Engineer: What kind of surface does this nanobody cover on its target, the lysozyme inhibitor LprI family protein from Thiofilum? The target sequence, possibly a single domain of the protein, is: MRILWGGLLWLTLSSYAGAANLNCTEIEKFSDDDSAIDLCLKQANDTLNRNYEQLQKRYKTSREKSTALLNMQIAWLALREAQCDLAGYNAQTKNSLMRTAQRCVVKMTLKRAHELREMP

The starting nanobody is: DVQLVESGGGSVQAGGSLRLSCAASGRTLGVVARAWFRQAPGKEREFVVAIKTLTGRTSYADSVKGRFTISVDNAKDTVYLQMNSLKPEDTAVYYCAAGDISTRRASSYQYWGLGTQVTVSS

Co-folded model of the target and the binder:
């Protein structure tokens, strides 16, 4: 991993003071910035995991709810993979295929993290 | 909070085979991409192979296609790399990586093992 995940945040103008100021809901504005995409993948994943863990704790005493929660999340992960693969295949060039798929993952993951936070 | 531990490295003659393992533990839900990278002395770390653990889809570097095979045992959270027809240019430290998207870029993976040495002589 480049020092950038932990150290990029305060790099020069090229540095991400910016890790604290990056709005990952606007990932399309950073479409060719691999460092921004990587940071947003991490932030989205961390947020999703935290919200999922809150649901795990909430449903811990019910086997049925815990099983449903796990099955729901596995299904959603499979959907994200398939949907973002399709987004990547629809990219304009082979070089933009991966970035397009990654931005799709960022957007889907942030939306899902919000959905998990709002679940009863 | 995911830990990755490689094993199975060692020394082998050219033409030989090795099987690497990478066991994951900890908070592994959502860790749906697993990969191997390698780094030879004096060279930059390079992509070897990745697998999407839910679908089994793989992507291989051209230099290893047909010789290396990745597989996953989701019950054990372990990926394997079967390396056949080994060449001296395969000599490197092999690192396993894990994350939420399958990519050839090392920076996109959140979790890494400490590496296992593979040495191919002659």

Analyst: It is a helical surface with a mixture of charged, polar and nonpolar side chains. The structures and outcomes here all come from a prediction model, not from measurement, so real binding may differ. Residues are numbered sequentially along each chain, without an antibody numbering scheme. Mutations are always in the nanobody, and each design is compared with the template, the best design so far.

Engineer: What happens with R27Q in CDR1 and K52R in CDR2?

Analyst: The starting nanobody has no reliable placement, so neither old residue has known partners. The predicted effect is strongly positive, and this becomes the template. Q27 rests against target E53 and hydrogen-bonds to Q56, while R52 lies against target E81 and forms a salt bridge with D85. Arginine's broad charged tip may suit that acidic pair better than lysine's, but the mutations share the credit.

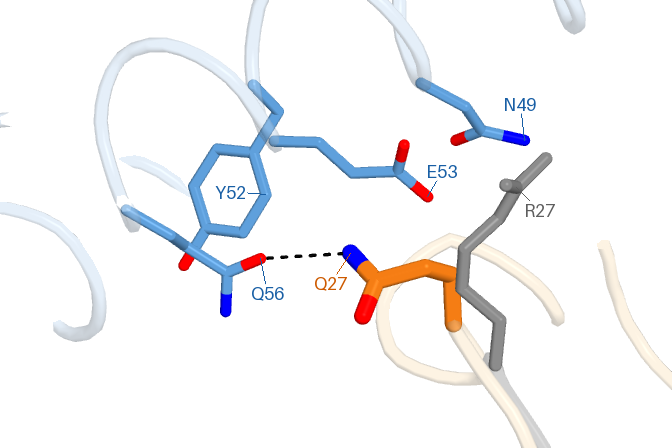
R27Q beside target N49, Y52, E53 and Q56, with the old side chain gray, the new one orange and target residues blue. The close-ups each come from a single predicted structure, whose polar contacts are dashed; the discussion ignores those that don't recur across predictions.

Engineer: What about L54V with T55E in CDR2?

Analyst: L54 packs against target L77 and A78, and T55 grazes target E81. The design comes out far behind in the prediction, with no dependable binding position. Valine may be too short for the nonpolar patch, and glutamate may be repelled by E81.

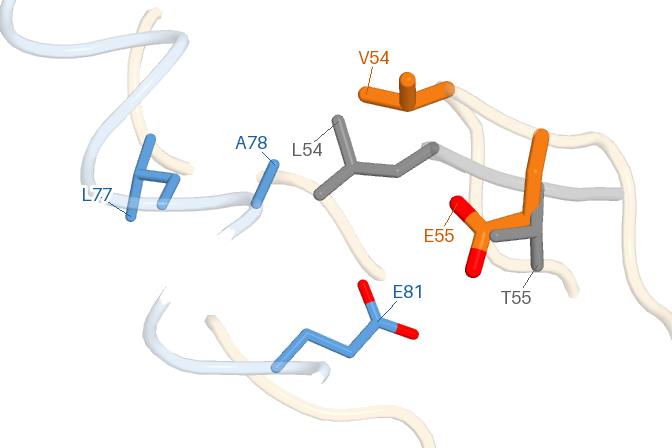
L54V and T55E near target L77, A78 and E81.

Engineer: And L29I in CDR1 with D100E in CDR3?

Analyst: L29 nestles among target Y52, L70, Q73 and L77. D100 touches target N45 and R80, forming a salt bridge with the latter. Predicted affinity decreases. I29 loses L70, while E100 keeps the bridge and hydrogen-bonds to the N45 backbone. Both changes preserve chemical character, so branching or length probably matters.

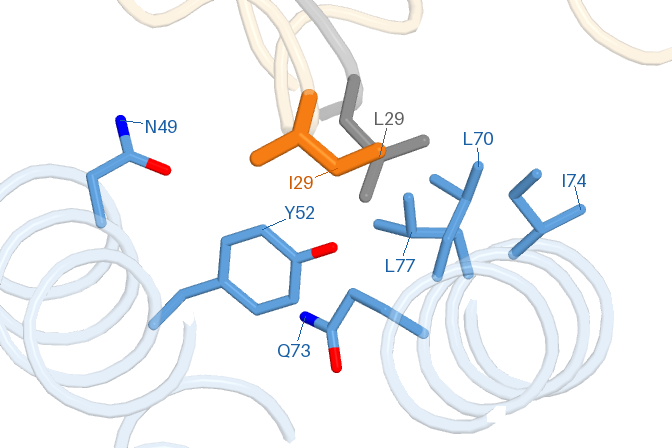
L29I among target Y52, L70, Q73 and L77.

Engineer: How do R105S and Y109F in CDR3 fare?

Analyst: R105 leans on target D34 and pairs its charge with D38, whereas Y109 has no consistent partner on the target. The design underperforms badly in silico, and its placement becomes uncertain. Serine cannot make the salt bridge, though the lost tyrosine hydroxyl could also matter, perhaps for the loop's shape.

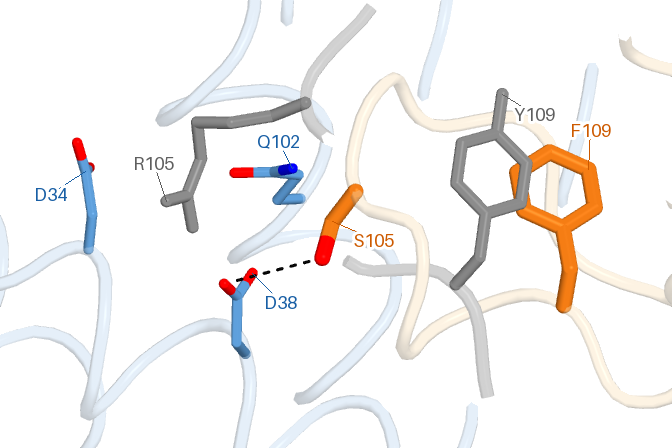
R105S and Y109F, with target D34, D38 and Q102.

Engineer: Suppose we combine L29W and D100N.

Analyst: L29 sits in the patch around target Y52 and L77, and D100 bridges to target R80. This design is predicted to bind more weakly. W29 keeps the leucine's partners, but N100 trades the salt bridge for a hydrogen bond involving the backbone. Binder I101 also moves from target M98 to L41 and V105. The lost charge is a plausible cause, although tryptophan's bulk may contribute.

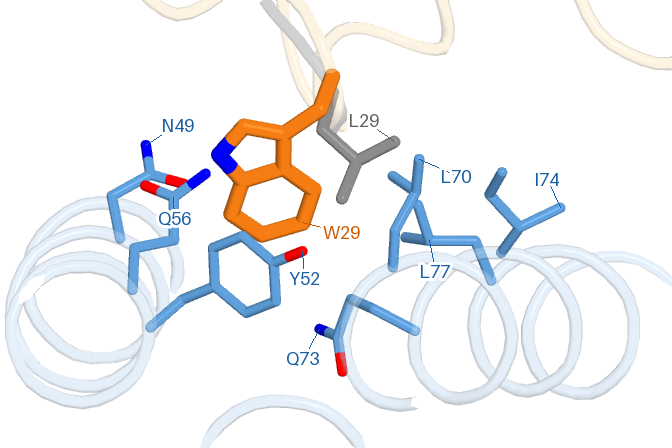
L29W beside target Y52, L70, Q73 and L77.

Engineer: What do R52G and S108T do?

Analyst: R52 engages target E81 and D85, and S108 in CDR3 hydrogen-bonds to target D38 and Q102. Predicted affinity decreases sharply. G52 only brushes E81, and T108 only brushes D38 and L41. The nanobody shifts, gaining a hydrogen bond from its T55 to E81 while CDR1 loses contact with target E53, Q73 and L77. Weakening two separate polar anchors probably lets it slide.

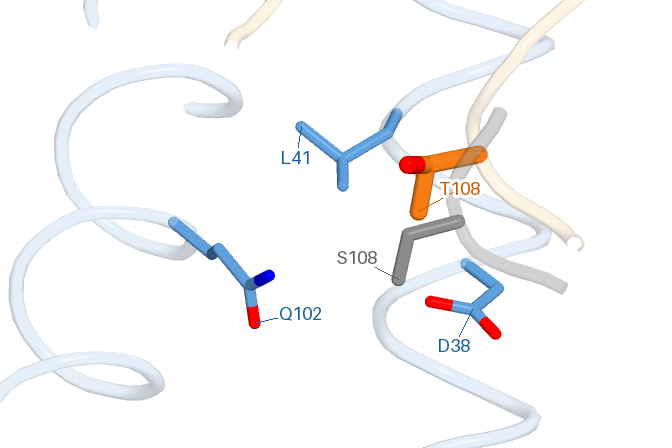
S108T near target D38, L41 and Q102.

Engineer: And A106L with Q110I, both in CDR3?

Analyst: A106 hardly reaches target W5, and Q110 lies against target K42. The predicted effect is negative. L106 finds no lasting partner, I110 touches K42 and N45, and binder D100 loses its contact with N45. These small changes do not clearly explain the decline.

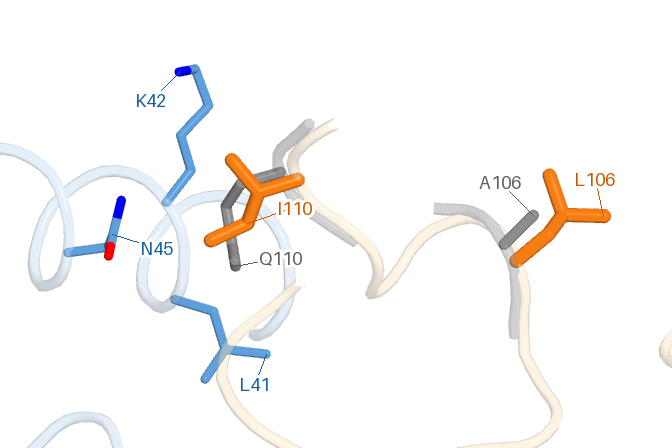
Q110I and A106L, with target L41, K42 and N45.

Engineer: How about V32N in CDR1 and S107R in CDR3?

Analyst: V32 packs against target L77, and S107 hydrogen-bonds to target D38. The design is predicted to bind far more weakly and has no convincing placement. Asparagine puts a polar group against a leucine, and arginine, despite complementing D38's charge, may be too large for the serine's space.

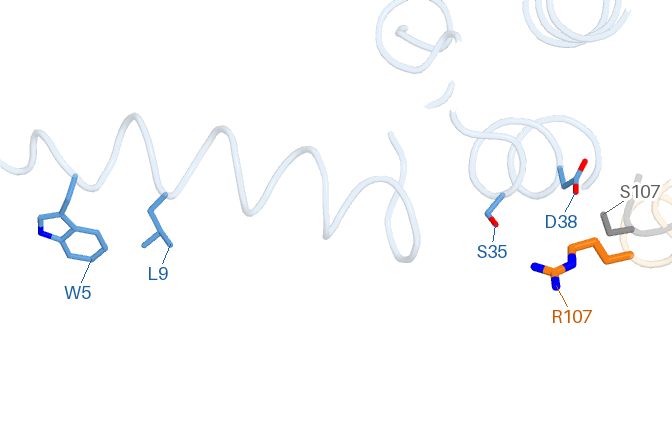
S107R with target W5, L9, S35 and D38.

Engineer: What if D100N is paired with Y109F?

Analyst: D100 supplies the salt bridge to target R80, while Y109 makes no regular target contact. The predicted effect is strongly negative, leaving the binding position unresolved. D100N kept a defined position when paired with L29W, and both designs containing Y109F lack one. That suggests an indirect role for the tyrosine, though it is never changed alone.

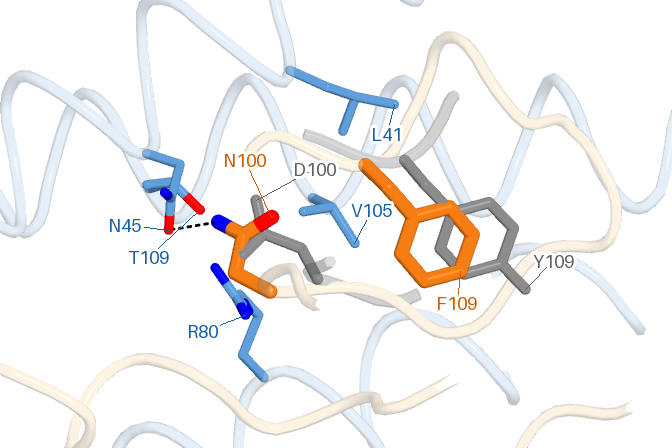
D100N and Y109F, with target L41, N45, R80 and V105.

Engineer: What happens with Q27R and Q110F?

Analyst: Q27 contacts target E53 and Q56, and Q110 touches target K42. This design outperforms the template in silico and replaces it. The restored R27 rests on target N49 and forms a salt bridge with E53, while F110 spreads over target L41, K42 and N45. Binder T55 gains a hydrogen bond to E81, although L29 loses target L70 and binder Y111 loses its hydrogen bond to N45. The charge pairing and the ring's broad coverage may both help.

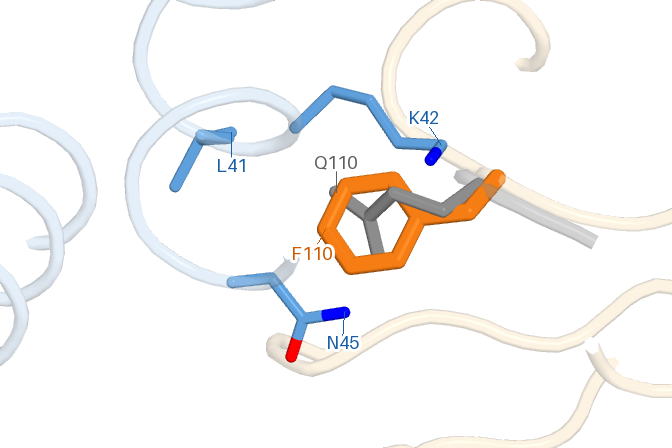
Q110F against target L41, K42 and N45.

Engineer: From that template, what about G30R in CDR1 and F110G?

Analyst: G30 skims target N45 and N49, and F110 covers target L41, K42 and N45. The design falls far behind in the prediction. R30 bridges to target D46 and touches N49, and binder R57 gains a hydrogen bond to target Y89. But G110 has no stable contact, binder V32 leaves L77, and binder D100 swaps its R80 salt bridge for a backbone hydrogen bond. The new polar contacts apparently cannot offset these losses.

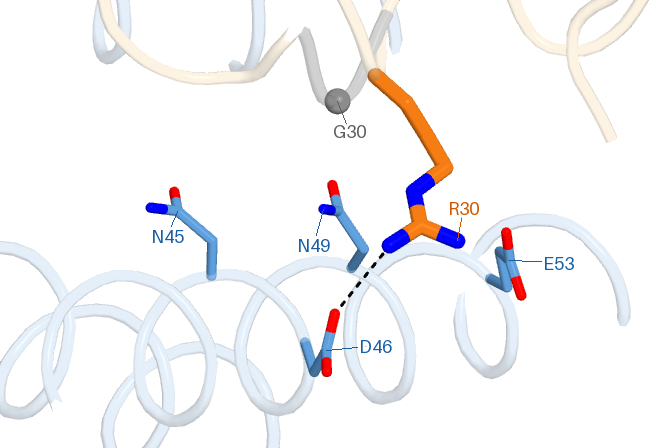
G30R near target N45, D46, N49 and E53.

Engineer: And R52E with Y111K in CDR3?

Analyst: In this template R52 forms salt bridges with target E81 and D85, and Y111 lightly touches target K42 and D46. Predicted affinity decreases steeply, and no trustworthy complex emerges. Glutamate facing two acids would be repelled, which fits the decline with R52G, though lysine near K42 could also be unfavorable.

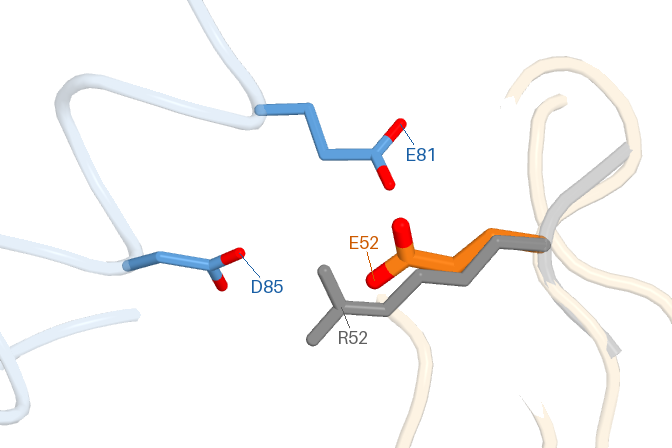
R52E, laid onto the template's pose, beside target E81 and D85.

Engineer: How does R105P do alongside F110Y?

Analyst: R105 now bridges to target D34 and D38 and hydrogen-bonds to Q102, while F110 lies over target L41, K42 and N45. The design underperforms by a wide margin in silico, without a settled placement. Proline removes the charge and restricts the backbone, which may distort CDR3. The effect of tyrosine's added hydroxyl cannot be separated from that.

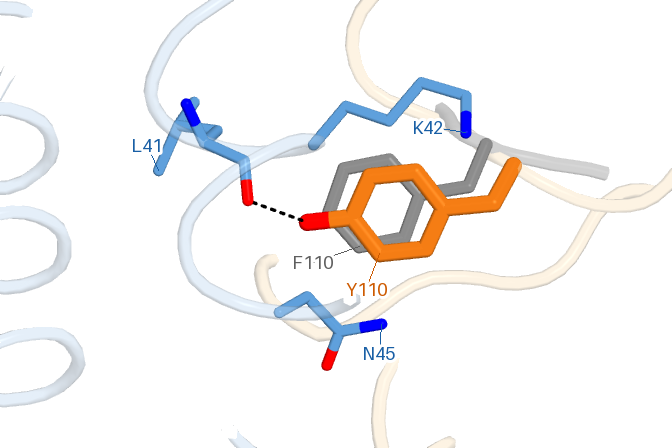
F110Y beside target L41, K42 and N45.

Engineer: What about D100T and S108T?

Analyst: D100 pairs with target R80, and S108 hydrogen-bonds to target D38 and Q102. The design comes out behind in the prediction. T100 touches N45 but makes no salt bridge, and T108 merely grazes the serine's partners. Binder L29 regains target L70, but V32 loses L77 and T55 loses its bond to E81. Both designs with T108 lack the serine's hydrogen bonds, so its extra methyl group may get in the way.

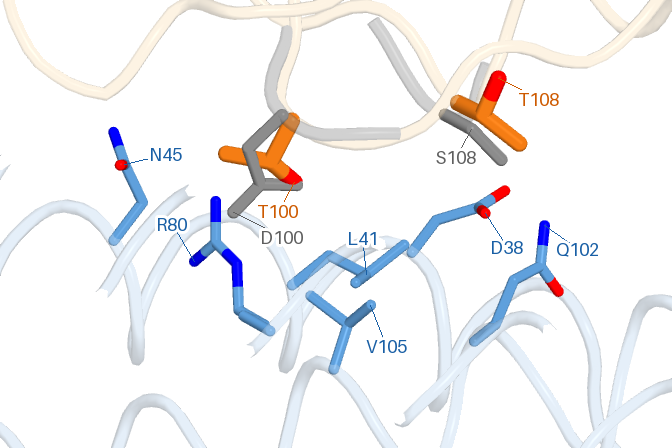
D100T and S108T, with target D38, N45, R80 and Q102.

Engineer: And L29Y with R105G?

Analyst: L29 packs against target Y52, Q73 and L77, and R105 holds target D34, D38 and Q102. This design is predicted to bind more weakly. Y29 moves to N49, Y52 and E53, hydrogen-bonding to E53 but leaving L77. G105 has no persistent contact, and binder T55 loses its bond to E81. Lost nonpolar packing and lost charge could both contribute. The complex remains defined without R105, so losing that arginine is probably not the whole explanation for the R105S and R105P designs.

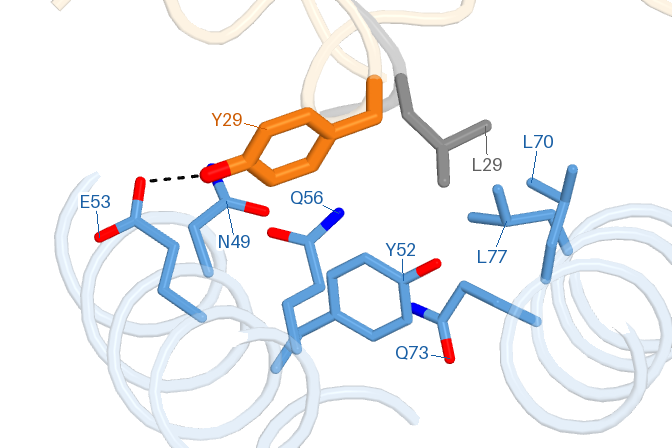
L29Y among target N49, Y52, E53, Q73 and L77.

Engineer: What do L29K and I101V give?

Analyst: L29 occupies the patch at target Y52, Q73 and L77, and I101 in CDR3 packs against target M98, A101 and Q102. The predicted effect is strongly negative, with no credible placement. Lysine brings a charge into largely nonpolar surroundings and valine fills less space, so either could loosen the fit.

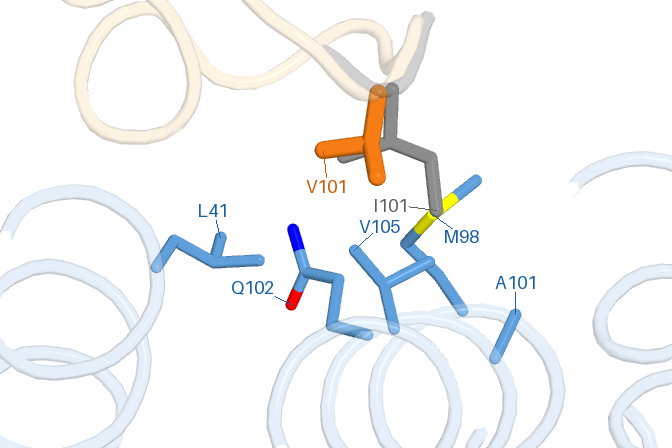
I101V, laid onto the template's pose, near target M98, A101 and Q102.

Engineer: Which design is best overall?

Analyst: The one made with Q27R and Q110F. Since position 27 returns to arginine, it differs from the start only by K52R and Q110F. It comes out far ahead of the start in the prediction, with a confidently modelled interface. Its sequence is: DVQLVESGGGSVQAGGSLRLSCAASGRTLGVVARAWFRQAPGKEREFVVAIRTLTGRTSYADSVKGRFTISVDNAKDTVYLQMNSLKPEDTAVYYCAAGDISTRRASSYFYWGLGTQVTVSS

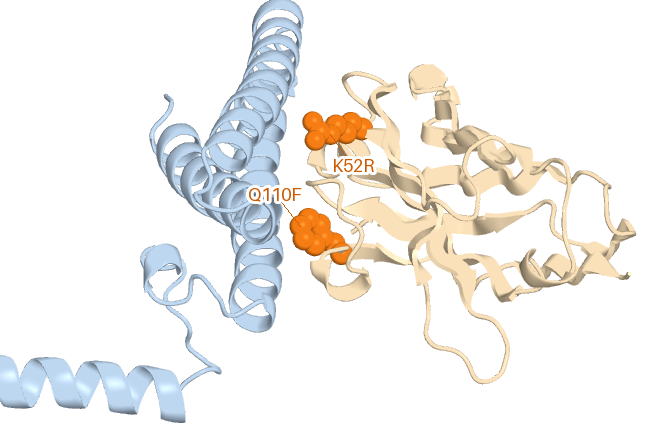
The whole final complex, with the target pale blue, the nanobody pale orange and the side chains that differ from the start as orange spheres.

Engineer: So what does this target want from a binder?

Analyst: The predictions favor matched charges around well-fitted nonpolar contacts, though paired mutations leave individual contributions uncertain. Binder arginines at 27, 52 and 105 face target E53, E81 with D85, and D34 with D38, respectively, while an aspartate at 100 meets target R80. Small hydroxyl side chains supply hydrogen bonds, from binder T55 to target E81, S107 to D38, and S108 to D38 and Q102. Binder L29, V32 and L54 gather around target L77, I101 and T103 cover target M98, and F110 lies across target L41, K42 and N45.

The predictions disfavor removing or reversing those charges, putting polar or shorter side chains at the nonpolar contacts, and enlarging the serines. Even conservative swaps such as L29I, D100E and Y109F appear only in designs with weaker predicted binding, so they also call for caution.